Mutational analysis of a minibinder against a CHRD domain-containing protein

The target is a CHRD domain-containing protein from the Telluria group.

Target sequence: MSLVIAKDKRLSRRVFITALGSLFFINACEAKSMKVVLNIIVFSYWDRPIFEVNIDGKGDETSGAYPNTGKGVTGGVELTLGPKKVTWRLDGPEGLPRNGDTLVNKNRLELVDILPGAQYLGIHIYPDETVELSTSVGRPGPSAKGLSLVAKDGKNHG

Starting binder sequence: PPSPLVIMYRDMATPLYRLVIFLYDLLDENSDDSELAAKIQEMIDTSKQRAKELRELEEAEEAAQQ

Predicted structure:
Amino acid sequence: MSLVIAKDKRLSRRVFITALGSLFFINACEAKSMKVVLNIIVFSYWDRPIFEVNIDGKGDETSGAYPNTGKGVTGGVELTLGPKKVTWRLDGPEGLPRNGDTLVNKNRLELVDILPGAQYLGIHIYPDETVELSTSVGRPGPSAKGLSLVAKDGKNHG
Amino acid sequence: PPSPLVIMYRDMATPLYRLVIFLYDLLDENSDDSELAAKIQEMIDTSKQRAKELRELEEAEEAAQQ
């Protein structure tokens, strides 16, 4: 049995927080390459769980099958403004088609027009393999599009 | 086609992701009990860290295969 790993990880958290604070201090209005730090929440409207949800390879979040979504937060994710790529891996009951497959957003995504004081990035992942991004000051909720989609298919969810 | 080691790392990570989903639901149900919520959050953080380590092993193995 080894307990060494736990001590080292707690010291690393202090160094990480300090480094993150330094990044915020260099917050100049640069039009070409702006960076933001946001807390990611994933809303999935799929009828199966999704794993390894990443935006530009960052975040590593997960969601249950709708309506079991929007419950997790990955904090302190540094992102650049501009085009974004969201990936997710499908899960489900044994034998379900595409289990273990990684999907990518089919639509053009951009992270732009950040609300002043925004702390959250809502990543909405739809069954048609499109994604929607939104920023907010407080914890976001499900999107109007997502709610409409699941209402249409509600009879087919056993 | 993914190597046997890549498949093994994915198979080890899958139950951790499923556990995190369960723990998020449990956290939501117990958000009014701050002591229990803190314990559940610690389990979530640990499970996510372990899944991240497995993903890093998977990526390293894929890089070694090129």
């Amino acid at each position: 049995m080894s307990l060494v790993i736990a001590k080292d990880k707690r010291l690393s958290r202090r160094v990480f927080i300090t480094a993150l604070g330094s990044l915020f201090f260099i917050n100049a209005c640069e039009a070409k390459s702006m960076k933001v730090v946001l807390n990611i929440i994933v809303f999935s409207y799929w009828d199966r769980p999704i794993f390894e949800v990443n935006i530009d390879g960052k975040g590593d979040e997960t969601s249950g099958a709708y309506p079991n979504t929007g419950k997790g937060v990955t904090g302190g994710v540094e992102l650049t403004l501009g085009p974004k790529k969201v990936t997710w891996r499908l899960d489900g009951p044994e034998g379900l088609p595409r289990n273990g497959d990684t999907l990518v957003n089919k639509n053009r995504l951009e992270l732009v027009d950040i609300l002043p004081g925004a702390q959250y990035l809502g990543i909405h992942i739809y069954p048609d393999e499109t994604v929607e991004l939104s920023t907010s000051v407080g914890r976001p909720g499900p999107s109007a599009k997502g709610l409409s989609l699941v209402a249409k298919d509600g009879k087919n969810h056993g | 086609p993914p190597s046997p080691l890549v498949i093994m790392y994915r198979d080890m990570a899958t139950p951790l992701y499923r556990l995190v989903i369960f723990l998020y639901d449990l956290l939501d149900e117990n958000s009014d009990d701050s002591e229990l919520a803190a314990k559940i959050q610690e389990m979530i953080d640990t499970s996510k860290q372990r899944a991240k380590e497995l993903r890093e092993l998977e990526e390293a193995e894929e890089a070694a295969q090129q």

The structures and binding effects described here, however plausible, are computed rather than measured.

The first mutant carries I21->S and D25->Y, and its predicted affinity is greatly diminished versus the template, the best design so far and here the starting binder. In the template's first helix, I21 rests against target F51, T62, S63 and G64, while D25 forms a salt bridge with target K71. The mutant cannot be placed reliably on the target. Losing nonpolar bulk and a charge pair together is a likely cause.

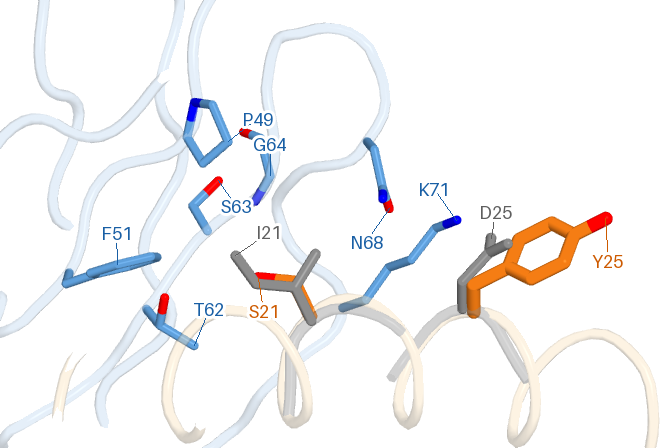
I21->S and D25->Y overlaid on the template's pose near target F51, T62, G64 and K71, with old side chains in gray, new ones in orange and target residues in blue. In every panel, a dashed line is a polar contact in that particular model; the text follows the consensus of the predictions, so the two can differ.

For Y24->H with Q49->K, the binding prediction is a loss. Binder Y24, also in the first helix, hydrogen-bonds to target E61 and lies against E61, T62, K71 and G72. The shorter histidine reaches only K71 and G72, and binder R18 and I21 lose touch with target F51. Position 49, in the second helix, makes no lasting contact in either form, so the histidine is the likelier cause in this template.

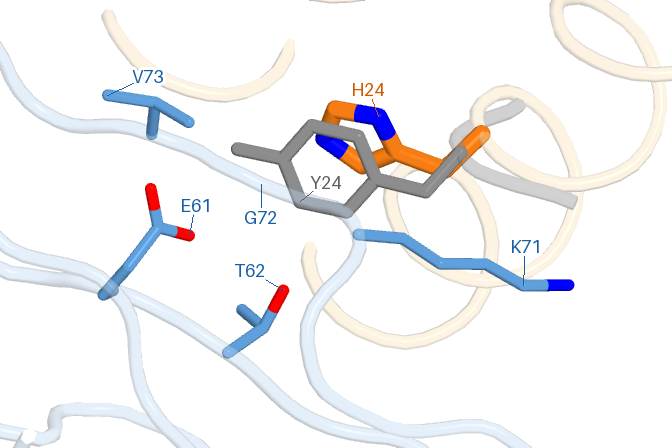
Y24->H beside target E61, T62, K71 and G72.

Given T14->S and R18->M, both in the first helix, binding is expected to diminish. The original residues both touch target F51, and R18 forms a salt bridge with target D91. Serine instead hydrogen-bonds to D91, methionine settles against target P49, and binder I21 also leaves F51. The new contacts apparently do not repay the lost charge pair and aromatic packing.

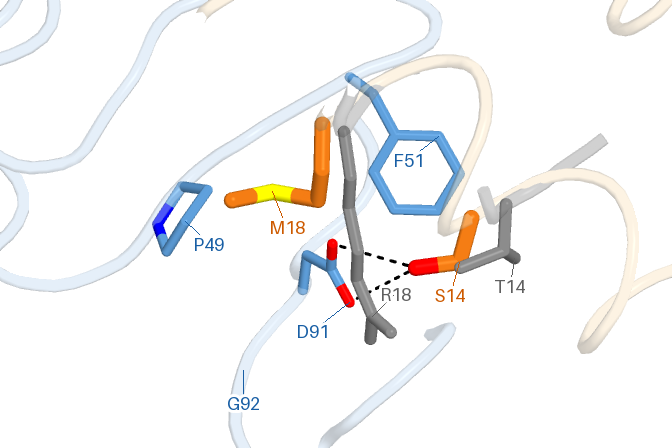
T14->S and R18->M beside target P49, F51 and D91.

Relative to the template, R18->Y with I21->V makes the modelled interaction weaker. Tyrosine lies against target P49, F51 and D91 and hydrogen-bonds to D91 and the G92 backbone, but it cannot form a salt bridge. Valine, a carbon shorter than isoleucine, retains only target G64, and binder Y17 loses its hydrogen bond to target D60. A well-connected new side chain thus need not offset what a mutant gives up.

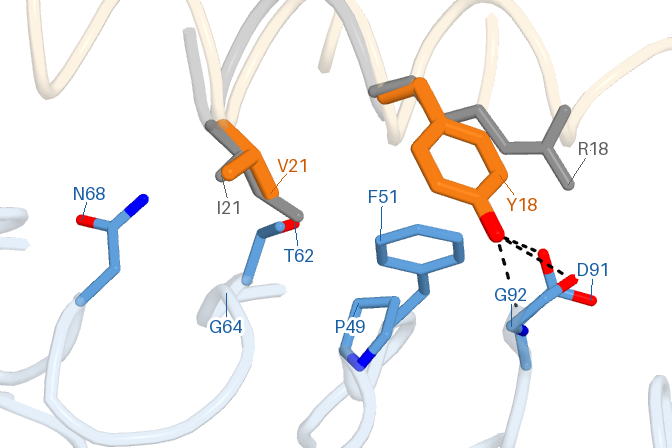
R18->Y and I21->V among target P49, F51, G64, D91 and G92.

When introduced together, Y24->D and R55->V are predicted to impair binding severely. No dependable bound arrangement emerges. Aspartate would replace a broad ring with a negative charge near target E61, while valine removes the second helix's salt bridge to target D60. Both changes seem ill suited to this acidic loop.

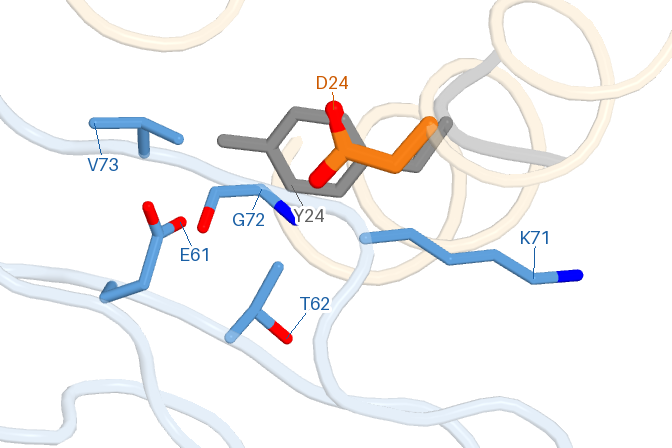
Y24->D overlaid on the template's pose near target E61, T62 and K71.

With Y17->K and Y24->Q, computed affinity falls far below that of the template. In the first helix, lysine keeps Y17's packing against target F51 and E52 and trades a hydrogen bond to D60 for salt bridges with E52 and D60. Glutamine still hydrogen-bonds to target E61 but no longer packs against E61 or T62. Binder V20 and K48 also lose target T62 and T74, respectively. Since polar bonding largely survives, the tyrosines probably contribute through the surface their rings cover.

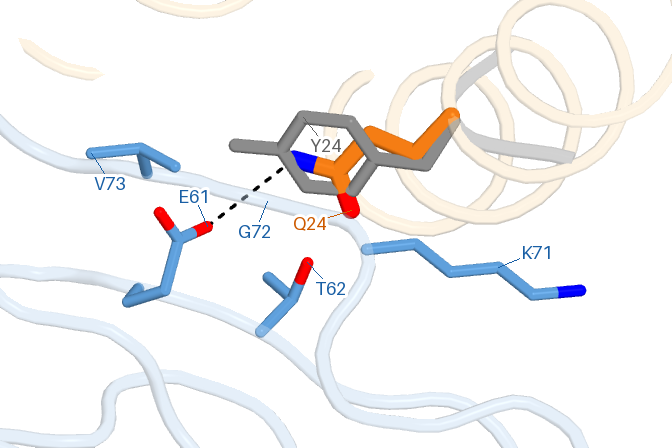
Y24->Q beside target E61, T62, K71 and G72.

The prediction for R10->A with R18->K is a large loss of binding. In the first helix, R10 touches target R89 despite their like charges, so alanine might relieve repulsion, and lysine preserves the charge that R18 offers target D91. Yet the mutant finds no reliable placement, leaving no contacts to explain the result. Arginine's reach or shape may matter at either position.

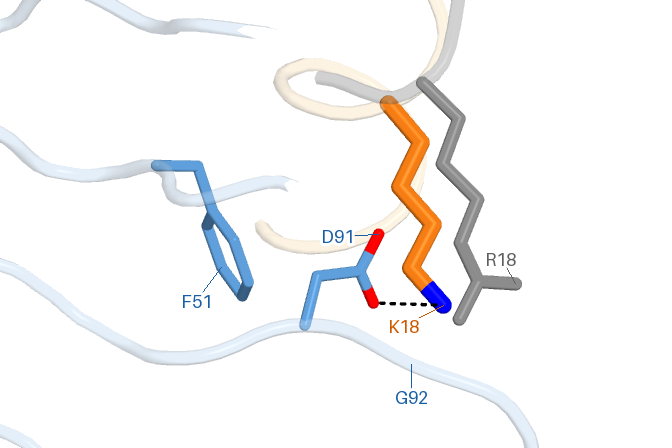
R18->K beside target F51, D91 and G92.

Given Y24->K and E42->A, much poorer binding is expected. E42, in the second helix, has no stable partner on the target, which directs suspicion to position 24. Lysine there could in principle pair with target E61, but it lacks a flat ring and would also sit near target K71. This remains an inference, as the mutant's bound geometry is uncertain.

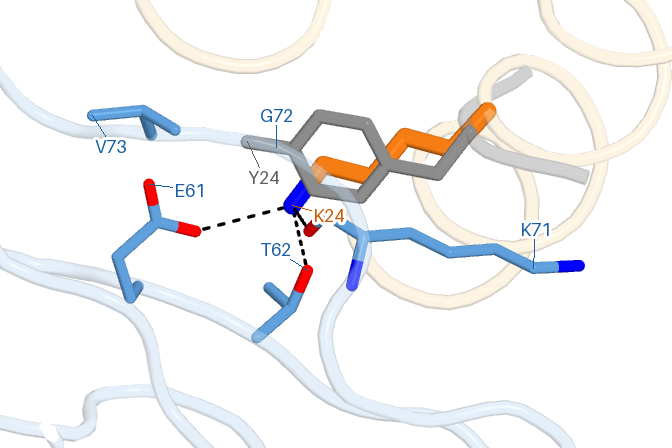
Y24->K beside target E61, K71 and G72.

Compared with the template, R18->S with Q49->W makes the predicted interaction much weaker. Serine makes no persistent contact, giving up arginine's hold on target F51 and D91, and tryptophan stays off the target as glutamine does. Binder R55 also comes near the like-charged target R89. The vacancy left by R18 is the simplest explanation.

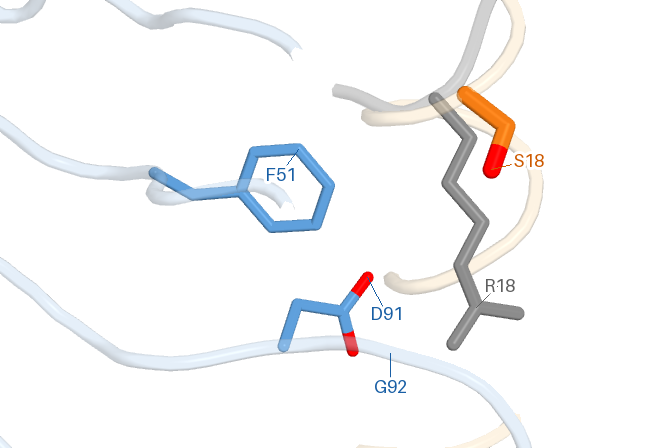
R18->S beside target F51, D91 and G92.

Introducing K48->S and R55->K into the second helix sharply impairs modelled binding. In the template, K48 forms a salt bridge with target E61 and a hydrogen bond with T74, while R55 pairs with target D60. The mutant has no trustworthy pose. Serine loses both charge and reach and so looks the more disruptive change, although lysine may also be an imperfect substitute for arginine.

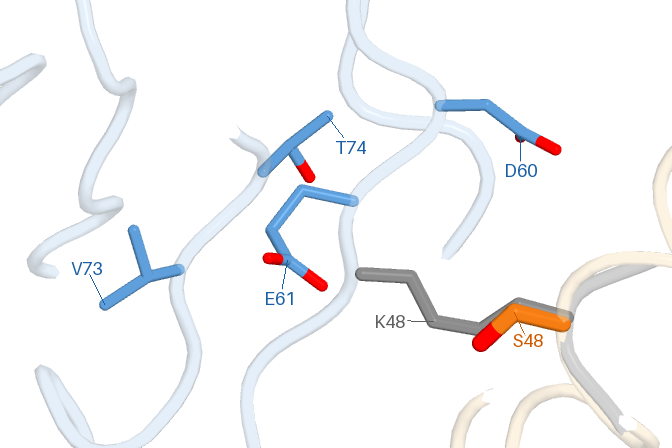
K48->S overlaid on the template's pose near target D60, E61 and T74.

With T14->A and Y24->M, predicted affinity is diminished versus the template. Alanine only grazes target F51 and D91, and methionine keeps just target G72 among the tyrosine's partners. Binder R18 and I21 gain contacts with target G92 and P49, but the hydrogen bonds from binder Y17 and K48 to target D60 and T74 disappear. A flexible nonpolar chain seems an incomplete replacement for the ring.

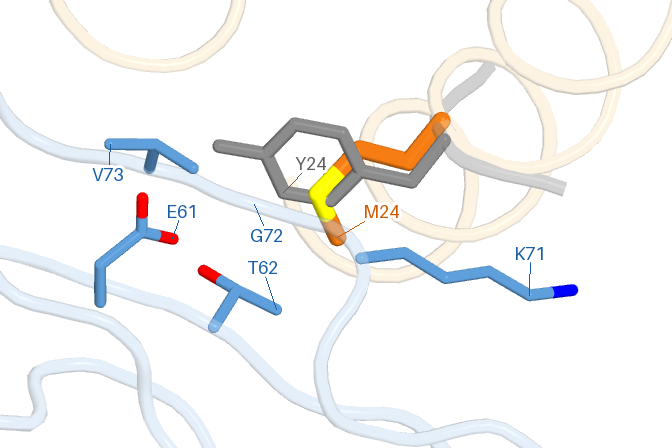
Y24->M beside target E61, T62, K71 and G72.

For Y24->L with K48->G, the computed result is a heavy loss of binding. Both original residues bond to target E61, and neither new residue has a side chain that can. Glycine may also destabilize the second helix. The complex is too uncertain for new contacts to be assigned.

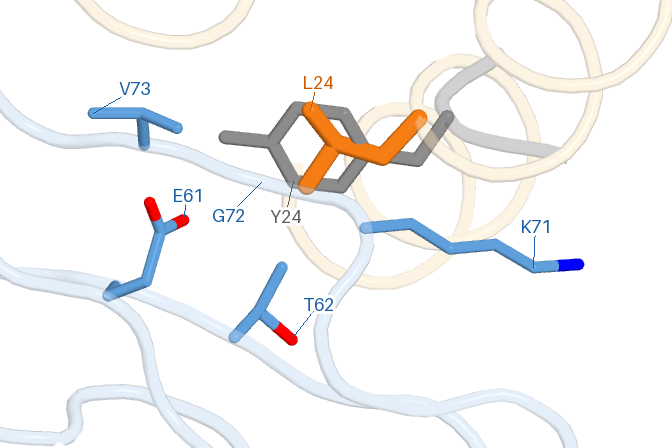
Y24->L overlaid on the template's pose near target E61, T62 and K71.

Given I21->L and E53->K, binding is expected to be essentially unaltered. Leucine meets target F51, T62, S63 and G64 just as isoleucine does, suggesting that this patch accepts different branching in a nonpolar side chain of the same size. Position 53, in the second helix, does not engage the target with either charge. Neither mutation is carried forward.

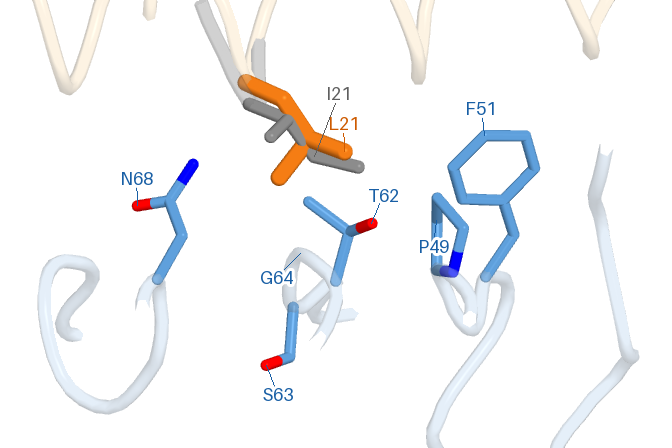
I21->L beside target F51, T62, S63 and G64.

Relative to the template, D11->R with D28->E makes the predicted interaction stronger. Both lie in the first helix. Glutamate preserves the salt bridge to target K71 and, with its extra methylene, also packs against that lysine. Position 11 has no consistent contact before or after, though a positive charge might suit the target's acidic residues at a distance. The contributions cannot be separated, and both mutations enter the template.

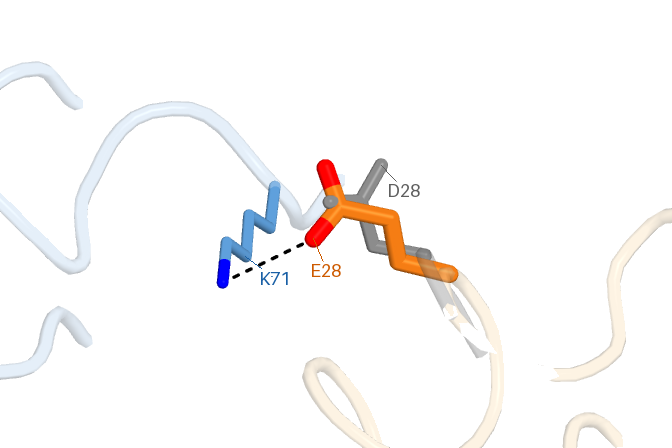
D28->E beside target K71.

When made in this new template, E28->K and K48->Y greatly impair predicted binding. The first sets a positive charge opposite target K71, and the second removes the charge that pairs with target E61. No credible complex is obtained, plausibly because charge complementarity is broken on both helices at once.

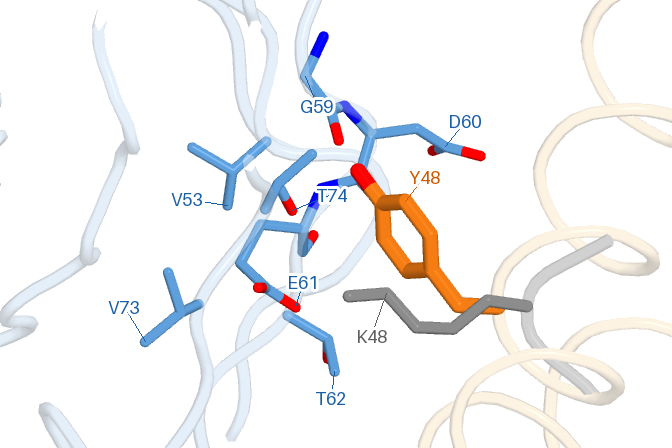
K48->Y overlaid on the template's pose near target D60, E61 and T74.

With R18->F and E28->D, modelled affinity drops far below the template's. Phenylalanine lies against target P49, F51 and G92 but forfeits the salt bridge to D91. The restored aspartate fails to hold target K71, although it does so in the starting binder. Binder R11 gains a salt bridge to target E94, while binder T14, Y17 and K48 each lose an interaction. As with methionine and tyrosine, packing at position 18 does not appear to replace arginine.

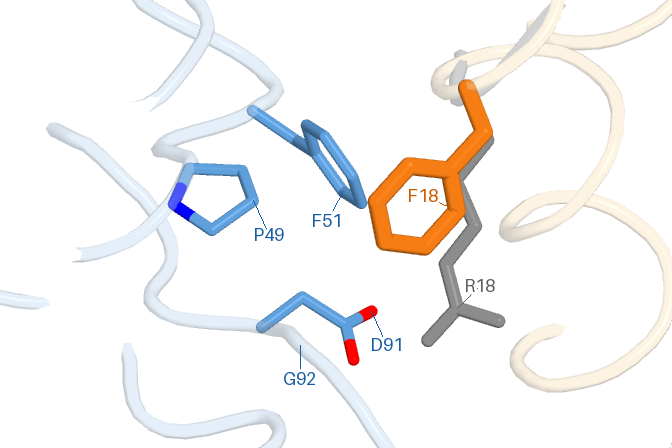
R18->F beside target P49, F51, D91 and G92.

The binding prediction for I21->Q with D25->S is a large loss. Glutamine hydrogen-bonds to target T62 and the backbone of I50 and S63, but neither it nor binder R18 now rests on target F51. Serine keeps the hydrogen bond that D25 makes to target N68 in this template, while reducing the K71 salt bridge to a hydrogen bond. Polar groups must shed water to bond at an interface, which may be why these bonds fail to repay the lost nonpolar contact and charge.

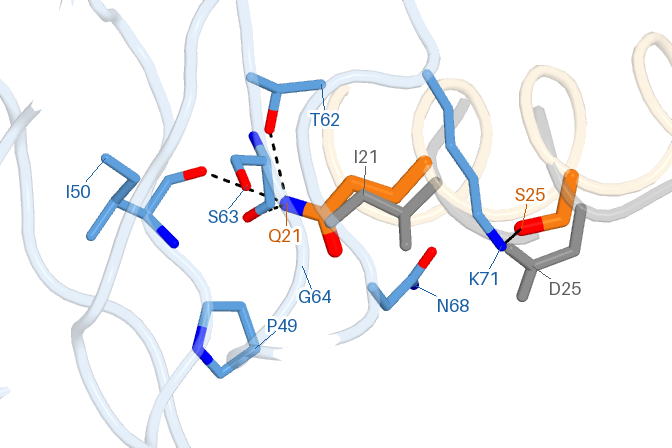
I21->Q and D25->S among target I50, T62, S63, N68 and K71.

Given A13->I and T14->S, binding is expected to improve. In the first helix, A13 has no regular contact, whereas isoleucine reaches target F51. Serine stays against F51 but lacks the hydrogen bond that T14 makes to target R89 in this template. Binder R18 and I21 leave F51, while R11 pairs with target E94, Y17 packs against target D60, and K48 bonds to the D60 backbone. Because T14->S also occurs in an earlier losing mutant, the isoleucine is an attractive explanation, but no mutant isolates it. Both mutations join the template.

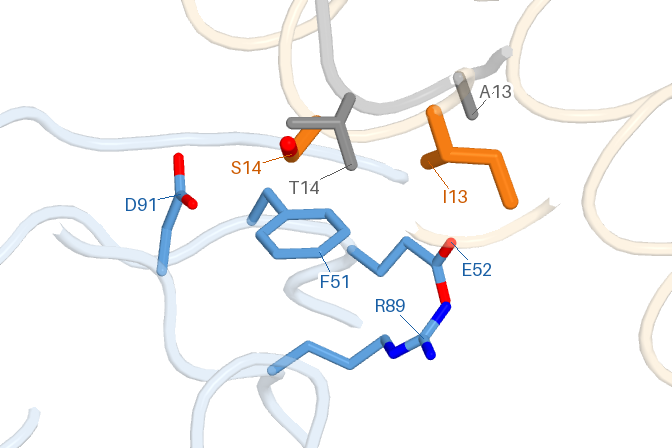
A13->I and T14->S beside target F51, E52, R89 and D91.

Relative to this template, Y24->H with E56->K makes the computed interaction neither clearly stronger nor weaker. Histidine again keeps target K71 and G72 and gives up E61 and T62. Position 56, in the second helix, stays off the target, while binder K52 gains contact with target D60 and binder I21 loses target T62. The contacts do not settle why histidine is tolerated here; the altered template or the added positive charge may compensate. Neither mutation is kept.

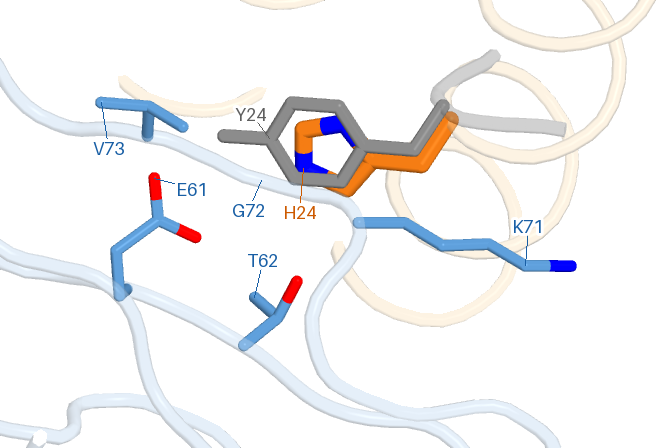
Y24->H beside target E61, T62, K71, G72 and V73.

The best design overall carries D11->R, A13->I, T14->S and D28->E. Its interface is modelled with confidence, and it is predicted to bind far better than the starting binder.

Final binder sequence: PPSPLVIMYRRMISPLYRLVIFLYDLLEENSDDSELAAKIQEMIDTSKQRAKELRELEEAEEAAQQ

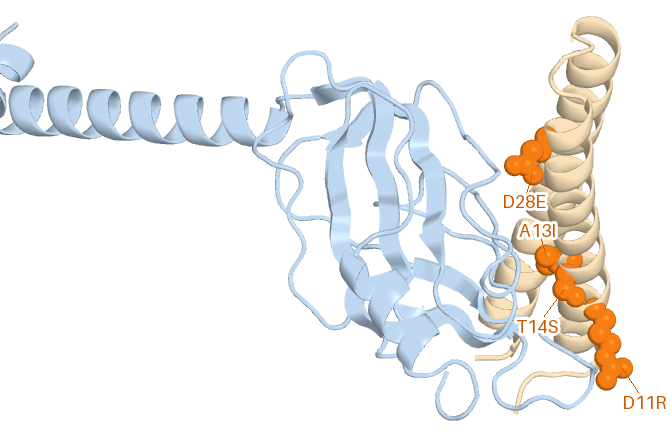
The final complex, with the target in pale blue, the binder in pale orange and the side chains that differ from the start as orange spheres.

The predictions favor a binder whose first helix lays nonpolar and aromatic side chains across the target's loops, although the paired mutations make each positional preference an inference. Target F51 is best covered by binder I13 and Y17, with a small serine accepted at 14. Binder V20 meets target T62, and the stretch from T62 to G64 suits isoleucine or leucine at binder position 21, where smaller or polar residues occur only in poorer mutants. Tyrosine is the safest choice at 24. Histidine is tolerated there in one setting, whereas every nonaromatic replacement tried accompanies a predicted loss.

Around this core, the predictions favor complementary charges with sufficient reach: arginines at binder positions 11 and 18 for target E94 and D91, aspartate at 25 and glutamate at 28 for target K71, and, from the second helix, lysine at 48 for target E61 and arginine at 55 for target E52 or D60. They disfavor replacing binder R18 or K48, facing target K71 with a positive charge, and trading ring or aliphatic packing for additional polar bonds.